# Nanobody design against a helix-turn-helix protein

The target is a helix-turn-helix domain-containing protein from Pseudomonadota, and the sequence used here may be a single domain of it. The binder is a nanobody (VHH).

Target sequence: MKIRLHRPEDLGPLVRATRKQQGMRQDYAAEGIGVSENFLAKVERGGGTVQWEKLFTVLTELGLHVVIDVPDAVMASVESKTGTKLRRRQPYKSRTHGIDT

Starting nanobody: QVQLQESGGGLVQAGGSLRLSCAASGTVFIILNSGWYRQAPGKEREFVATIFENGRTVYADSVKGRFTISRDNAKNTVYLQMNSLKPEDTAVYYCAVLFIDSGEYGYSKYYWGQGTQVTVSS

The two are predicted to dock like this:
């Protein structure tokens, strides 16, 4: 299910509920994710000043993933300036084609 | 569609060992974490152990040192080695797997197994 987010307090309850659905105490989850319990607690209560790398680690390890709806013109501009074609998410193993292009 | 198949439960005497297996079948792209939970009659389901995609393992205090979770990524199987079993370990044990589904915007899904009974007699 997708949820529209506008501020940190929209995300915090989702992180907490996801952890609780998995049956993990906050300290167990923090240990497994590789962040401090204090950091995870701050995320769960919607703290506005958190390290981005740790936040994304928490989200990824709990199975909350962020999708950004980006206008096509923006994507084309970014790919042109970086010389990199940004990929859609794909499984590691499951390559379809695109071999010898 | 992912299906989880648990095995290895049964009746064992206190001090004994069992090894539970949970095999994920179907199309599985990325497993983020997988773990074991248990529920005794009249009690809430409780966390036992989880292995995360990054390889970290976490155990509930009640099983730490006696249980070992491990994973075979080639077989999409998670294991729970249960040693020094006690009567209070008696419960239905559930496997749970969190994975990222395929698709343009891939979704995370959390699947539960059907459960396997572990009974530890005195």
């Amino acid at each position: 299910m997708k949820i529209r987010l506008h501020r940190p307090e929209d995300l915090g309850p989702l992180v907490r509920a996801t952890r609780k659905q998995q049956g993990m105490r906050q300290d167990y989850a923090a240990e497994g994710i590789g962040v401090s319990e204090n950091f995870l607690a701050k995320v769960e209560r919607g703290g506005g000043t958190v390290q981005w790398e740790k936040l994304f680690t928490v989200l990824t390890e709990l199975g909350l993933h962020v999708v950004i709806d980006v206008p096509d013109a923006v994507m084309a501009s970014v790919e042109s300036k970086t010389g990199t074609k940004l990929r859609r998410r794909q499984p590691y193993k499951s390559r379809t084609h695109g071999i010898d292009t | 569609q992912v299906q989880l198949q648990e095995s290895g439960g049964g009746l064992v005497q206190a001090g004994g060992s069992l090894r539970l297996s949970c095999a994920a079948s179907g199309t599985v792209f990325i497993i983020l974490n997988s773990g074991w939970y248990r529920q005794a009659p009249g009690k809430e389901r409780e966390f036992v152990a989880t292995i995360f995609e990054n390889g970290r393992t976490v155990y509930a205090d009640s099983v730490k040192g006696r249980f070992t979770i491990s994973r075979d990524n080639a077989k999409n199987t998670v294991y729970l080695q249960m040693n020094s079993l006690k009567p209070e370990d008696t419960a239905v044990y559930y496997c749970a797997v969190l994975f990222i589904d395929s698709g343009e915007y891939g979704y995370s899904k959390y699947y539960w197994g059907q459960g396997t009974q572990v009974t530890v007699s005195s």

The site combines helical residues of the target, including Q22, Y28, G32, E61 and L62, with loop residues such as M24, G63 and H65. The nanobody meets it with its three variable loops, CDR1, CDR2 and CDR3, and with part of its framework. Numbering runs sequentially along each chain and follows no antibody scheme.

All structures and binding outcomes here are predicted by computation, and none is measured in a laboratory. Each step makes replacements in the incumbent, the best design so far, and is compared with it.

## Step 1: F52->L and E104->P

In the binder's CDR2, F52 packs against target M24, G32 and E61. In CDR3, E104 forms a salt bridge with target R88.

The calculation disfavors the pair and yields no reliable bound structure. Leucine offers less surface than an aromatic ring, while proline removes a charge and constrains the backbone, so either replacement could be responsible.

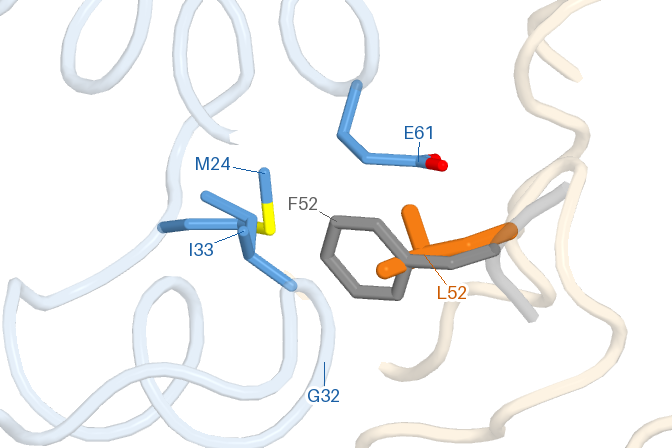
F52->L beside target M24, G32, I33 and E61, with the old side chain in gray, the new one in orange and target residues in blue. Only one of the repeated predictions is pictured each time, with dashes for its possible hydrogen bonds; a bond that most other predictions lack is treated as absent in the text.

## Step 2: Y105->F and G106->S

Both positions lie in CDR3, where Y105 rests on target V67 and the backbone of G106 hydrogen-bonds to target H65.

The ranking is about the same, and the starting design remains the incumbent. F105 now lies against target P91, and S106 bonds to the backbone of target Y92. The loop seems to trade one set of partners for a comparable one.

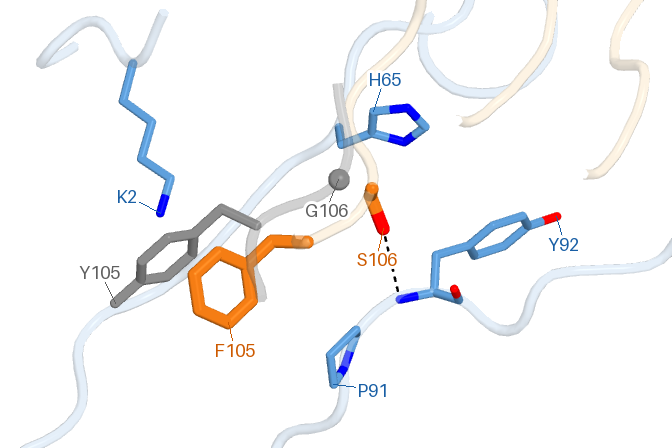
Y105->F and G106->S near target K2, H65, P91 and Y92, with the old binder superimposed on the new pose.

## Step 3: F52->Q and E53->D

Next to the F52 ring and its patch of target M24, G32 and E61, binder E53 sits close to the like charge of target E61.

This design ranks worse, and its placement on the target is uncertain. Aspartate keeps the negative charge, and glutamine substitutes a polar amide for a hydrophobic face. Both designs lacking the ring lose a dependable pose, which suggests that it matters, although neither changes it alone.

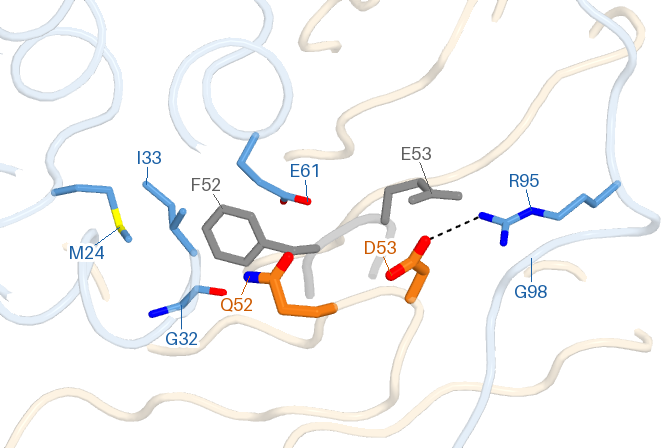
F52->Q and E53->D with target M24, G32, I33 and E61.

## Step 4: Y105->P and Y107->S

These replacements remove two CDR3 rings: Y105, which contacts target V67, and Y107, which packs against and hydrogen-bonds to target K2.

The calculation has no real preference, so the incumbent stays. P105 only grazes target H65 and V67, S107 grazes H65, and framework D61 loses its salt bridge to target R25. Apparently these interactions contribute little to predicted binding.

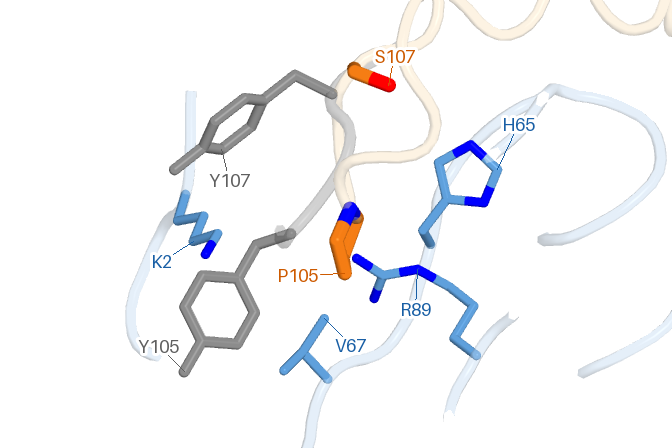
Y105->P and Y107->S near target K2, H65, V67 and R89.

## Step 5: L32->Y and Y107->S

L32, in CDR1, lightly touches target T60, E61 and G63. Its replacement accompanies another removal of Y107, the partner of target K2.

The result is level with the incumbent and is not kept. Y32 reaches target G63 and H65, hydrogen-bonding to the latter, while S107 has no lasting contact. Binder N33 gains a bond to target Q22 and N54 meets target E61, but S108 stops packing on G63. Gains and losses may cancel.

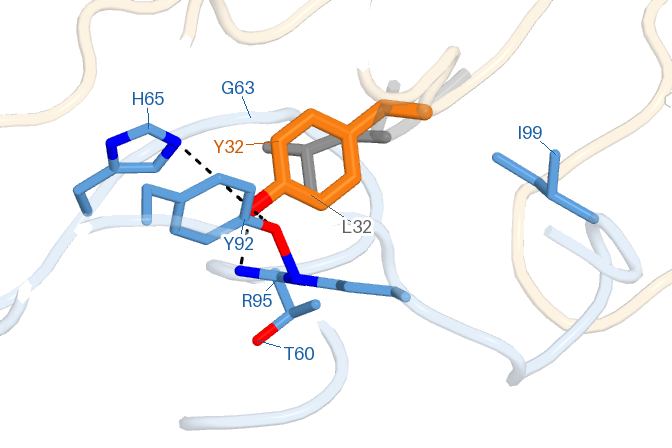
L32->Y with nearby target residues including T60, G63, H65 and Y92.

## Step 6: G103->S and Y110->Q

Within CDR3, G103 makes no persistent contact with the target, and Y110 leans on target Q22.

The calculation favors this pair, which becomes the incumbent. Q110 keeps the Q22 contact and adds a hydrogen bond to target Q21, while S103 still has no steady partner. The gain comes despite lost bonds from binder N33 to the target E61 backbone and from S108 to target H65. An amide, able to donate and accept hydrogen bonds, plausibly suits the target's glutamines, but serine might also help by limiting loop flexibility.

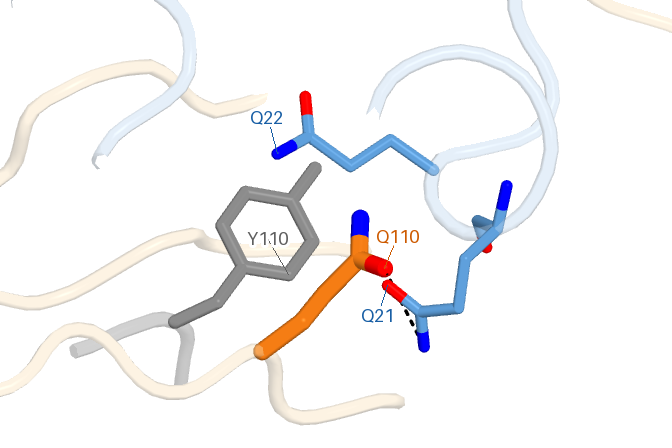
Y110->Q beside target Q21 and Q22.

## Step 7: I30->F and L98->F

In the incumbent, I30 of CDR1 contacts target R95, and L98 of CDR3 packs against target L62.

With phenylalanine at both positions, the design ranks worse. F30 moves to target S94 and H97, and F98 lies on target Q22 instead of L62. Binder L32 gains target G63, but Q110 no longer packs on Q22. Losing the hydrophobic leucine-to-leucine contact is one possible cost.

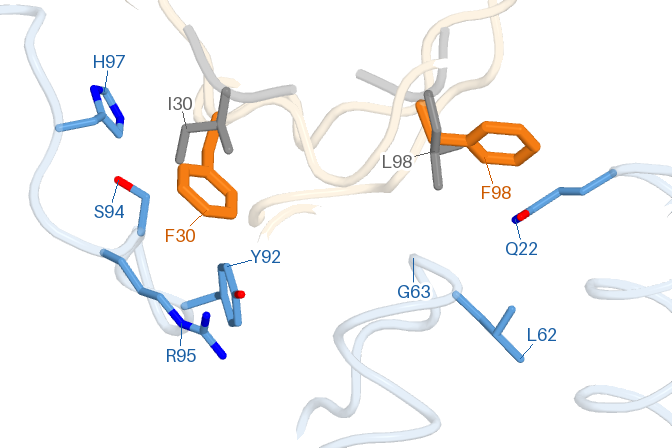
I30->F and L98->F among target Q22, L62, S94, R95 and H97.

## Step 8: L98->I and Q110->H

Binder L98, the partner of target L62, changes to its isomer. Q110, which bonds to target Q21 and rests on Q22, receives an imidazole ring.

The pair is disfavored by the calculation. I98 touches target Q22 in place of L62, and H110 lies against both glutamines without the hydrogen bond. The pose shifts, adding contacts with target E61 and G63 but losing those with R95 and G23. Isoleucine branches closer to the backbone than leucine, so shape may matter here, though histidine could share the blame.

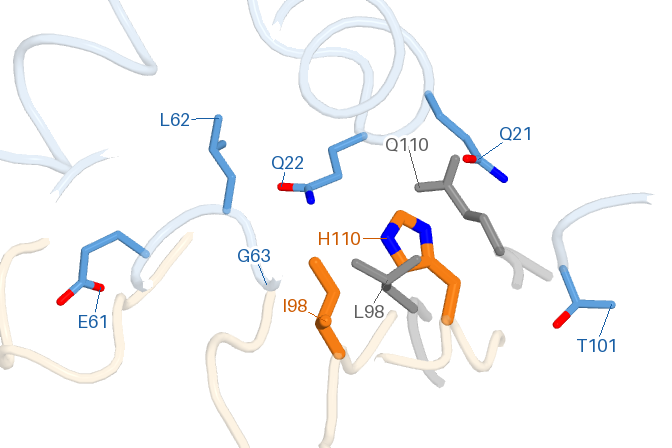
L98->I and Q110->H near target Q21, Q22, E61 and L62.

## Step 9: N33->R and I100->F

N33, in CDR1, now only brushes target Q22, M24 and E61. I100, in CDR3, sits against target H65.

The ranking hardly moves, and the incumbent stands. The long R33 side chain packs on target M24 and bonds to Q22 and the E61 backbone, while F100 keeps the H65 contact. Binder S108 regains its bond to H65, and I30 leaves target R95. The added hydrogen bonds may merely repay the cost of taking polar groups out of water.

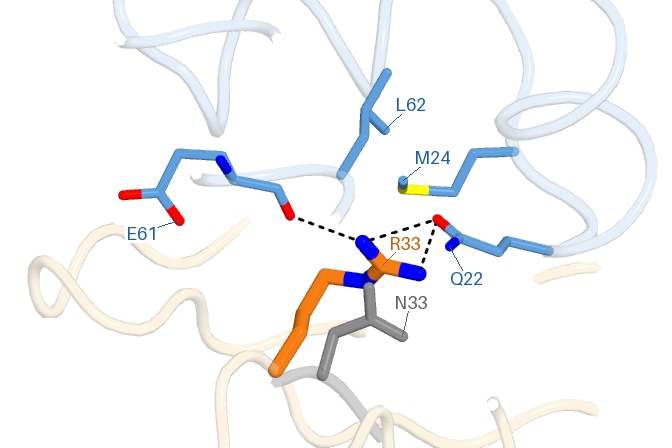
N33->R with target Q22, M24, E61 and L62.

## Step 10: I30->L and Y105->W

Binder I30 rests on target R95, and Y105 on target V67.

The two replacements rank about even with the incumbent and are set aside. L30 preserves the R95 contact, but W105 merely skims target K2, H65 and V67. The pose shifts, and binder I100 loses H65. The larger ring seems to find no pocket to fill.

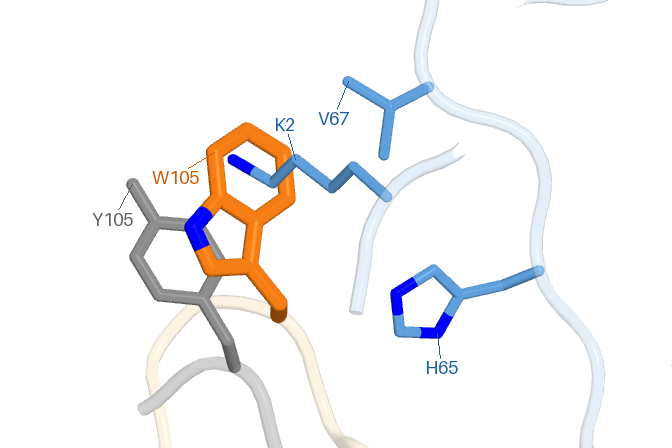
Y105->W near target K2, H65 and V67.

## Step 11: E53->S and Q110->R

One replacement removes the negative charge of binder E53, close to target E61. The other puts a positive charge at Q110, which contacts target Q21 and Q22.

The calculation is indifferent, leaving the incumbent unchanged. S53 hydrogen-bonds to target E61, while R110 retains Q22 but not the bond to Q21. Binder I30 and Y37 also stop packing on target R95 and G23, respectively. Relief of charge repulsion may be offset by these losses.

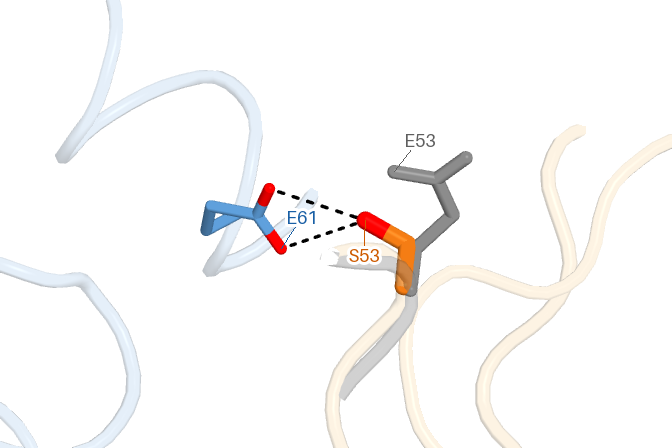
E53->S beside target E61, with the old binder superimposed on the new pose.

## Step 12: N33->H and F52->W

Binder N33 is in marginal contact with target Q22, M24 and E61. F52 at this point covers target M24 and G32.

This design ranks better and takes over as the incumbent. In a shifted pose, H33 hydrogen-bonds to target Q22, and W52 spreads across target M24, G32, I33 and E61, although binder I30 loses target R95. Glycine has no side chain, so target G32 plausibly leaves room for a broad indole to lie against the helix. That reading fits the results with leucine and glutamine at position 52, but the contributions of W52 and H33 are not separated.

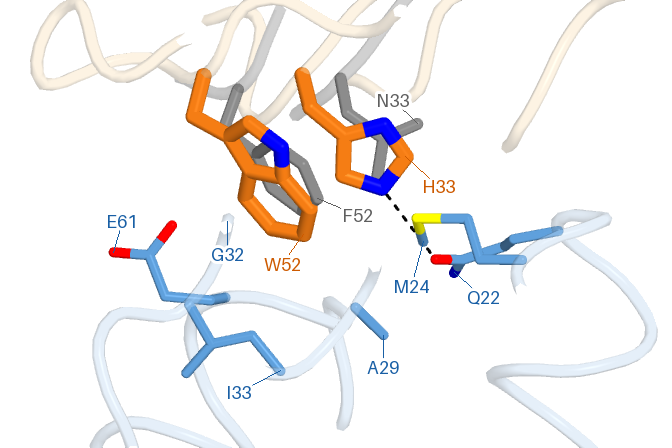
F52->W and N33->H with target Q22, M24, G32, I33 and E61.

## Step 13: H33->Y and Y107->A

Binder H33 bonds to target Q22, whereas Y107 now makes only glancing contact with target K2 and H65.

No clear difference in rank emerges, and the incumbent is retained. The pose shifts, with Y33 keeping the Q22 bond and packing on target Q22 and M24, while A107 brushes H65. Position 33 appears to accept different hydrogen-bonding rings, and the ring at 107 again looks dispensable.

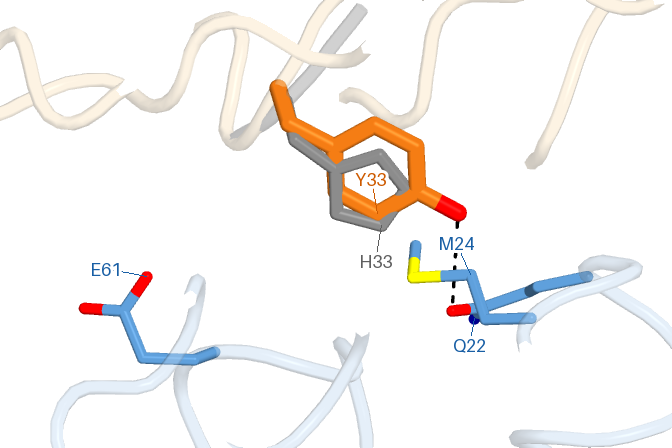
H33->Y near target Q22, M24 and E61.

## Step 14: I100->L and Y107->F

In this incumbent, I100 has no stable target partner, and Y107 skims target K2 and H65.

These conservative replacements leave the ranking essentially unchanged and are not adopted. L100 packs against target H65, which F107 just touches, and a shift in pose separates binder E53 from target E61. Small hydrophobic adjustments around H65 seem to matter little.

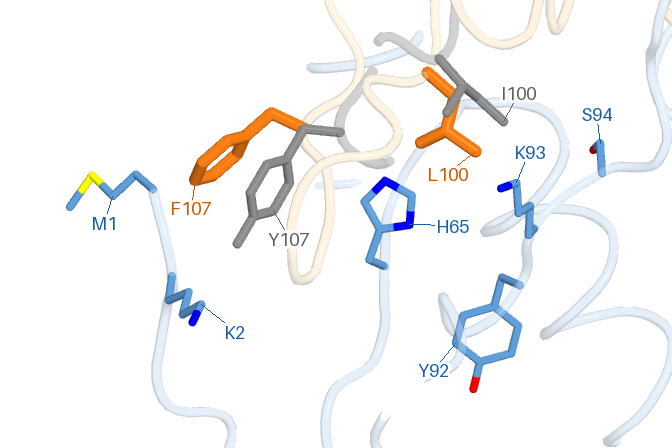
I100->L and Y107->F near target K2, H65 and Y92.

## Step 15: N54->S and T57->I

Both CDR2 residues are at the fringe of the interface, N54 grazing target G32 and T57 grazing target E31.

The pair is favored by the calculation and is carried forward. S54 and I57 touch the same residues just as lightly, so their own contacts do not explain the gain. The pose does shift, bringing binder Y105 onto target K2 and parting binder E53 from target E61. An indirect effect on loop shape or seating is possible.

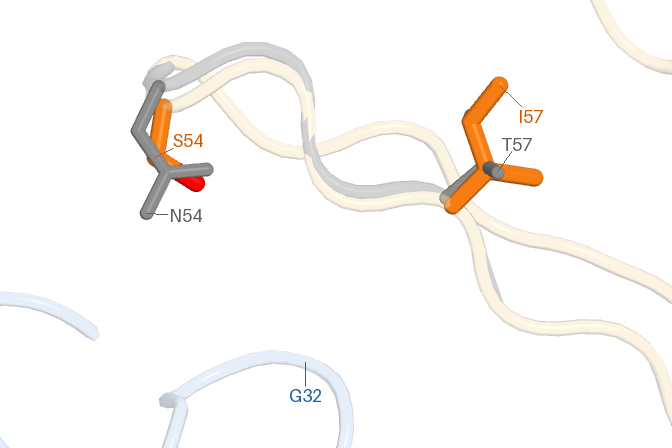
N54->S and T57->I near target G32.

## Step 16: L98->T and Y107->L

Binder L98 now spans target Q22 and L62, while Y107 remains at the edge of target K2 and H65.

Against the incumbent, this design ranks worse. T98 reaches only Q22, L107 has no consistent contact, and binder S108 loses its bond to the target G63 backbone. Earlier replacements at 107 were tolerated, so suspicion falls on position 98, where phenylalanine, isoleucine and threonine all miss target L62.

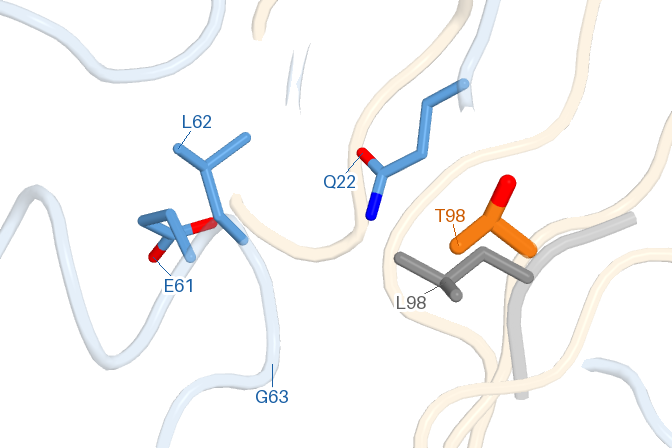
L98->T with target Q22, E61, L62 and G63.

## Step 17: L32->R and E53->S

Binder L32 brushes target T60, E61 and G63, and E53 no longer has a steady partner.

The design ranks alongside the incumbent without displacing it. R32 packs on target T60 and bonds to its backbone, S53 lightly touches target E61, and the shifted pose takes binder Y105 off target K2. Making the binder more positive near E61 brings no evident benefit, perhaps because no salt bridge forms.

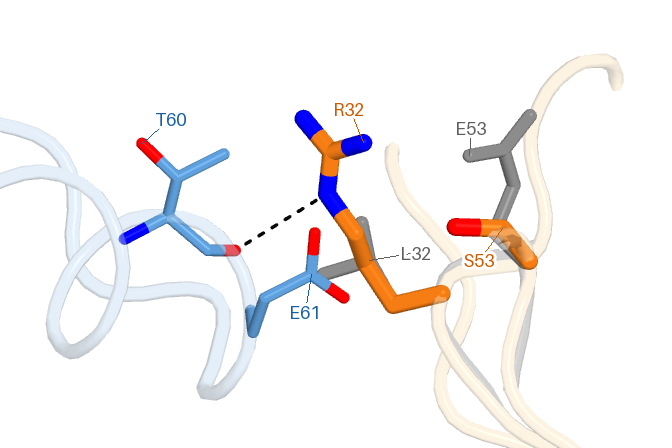
L32->R and E53->S near target T60 and E61, with the old binder superimposed on the new pose.

## Step 18: F29->S and Y105->P

F29, in CDR1, has no lasting target contact in the incumbent, and Y105 rests on target K2.

The calculation rates the two designs about equally, so the incumbent holds. Neither S29 nor P105 engages the target steadily, which suggests that both original rings are peripheral.

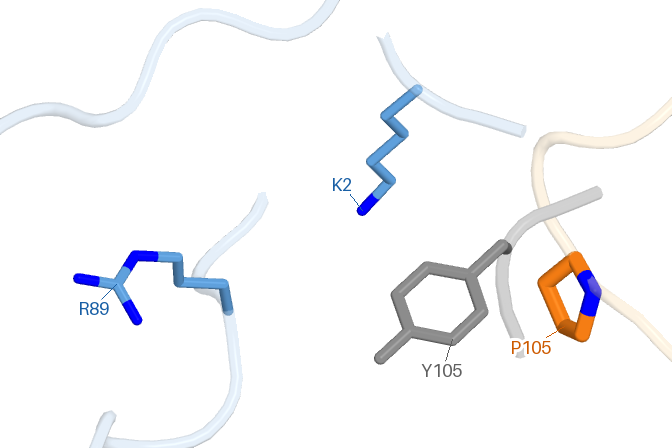
Y105->P near target K2 and R89.

## The resulting design

The best design overall comes from step 15 and carries N33->H, F52->W, N54->S, T57->I, G103->S and Y110->Q. It ranks far better than the starting nanobody, and its predicted interface is moderately confident.

Final nanobody: QVQLQESGGGLVQAGGSLRLSCAASGTVFIILHSGWYRQAPGKEREFVATIWESGRIVYADSVKGRFTISRDNAKNTVYLQMNSLKPEDTAVYYCAVLFIDSSEYGYSKQYWGQGTQVTVSS

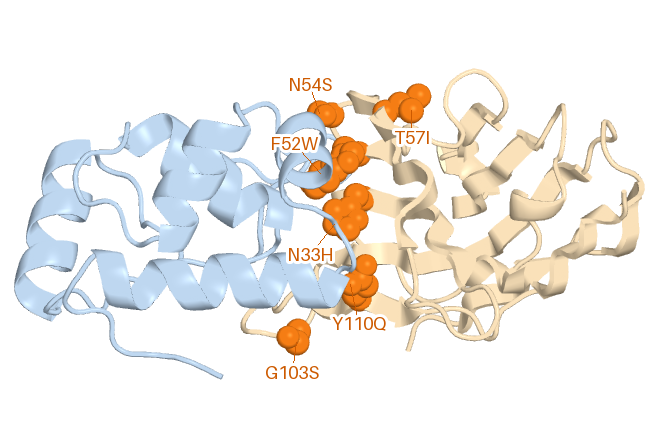
The whole final complex, with the target in pale blue, the binder in pale orange and side chains that differ from the start as orange spheres.

## What this target wants from a binder

The predictions favor a broad aromatic side chain at binder position 52, covering target M24, G32, I33 and E61, and a leucine at 98 that reaches target L62. They favor polar partners around target Q22, with histidine at 33 and glutamine at 110, although the bond from Q110 to target Q21 does not persist in the final model. Serine at 54 and 103 and isoleucine at 57 belong to favored pairs, but no direct contact accounts for their value. Because replacements came in pairs, all individual assignments are inferences.

Other modelled contacts surround this core. Binder F47, V58, A60 and D61 meet target Y28, Y37 bonds to the target Q22 backbone, and R56 lies along target G32, I33 and G34; these positions were never varied. In CDR3, G106 bonds to target H65 and S108 to the target G63 backbone.

The calculations argue against smaller, nonaromatic residues at 52 and against replacing L98, even with its isomer. They show little preference among the residues tried at 32, 100, 105 and 107, so extra contacts there should not be expected to strengthen binding by themselves.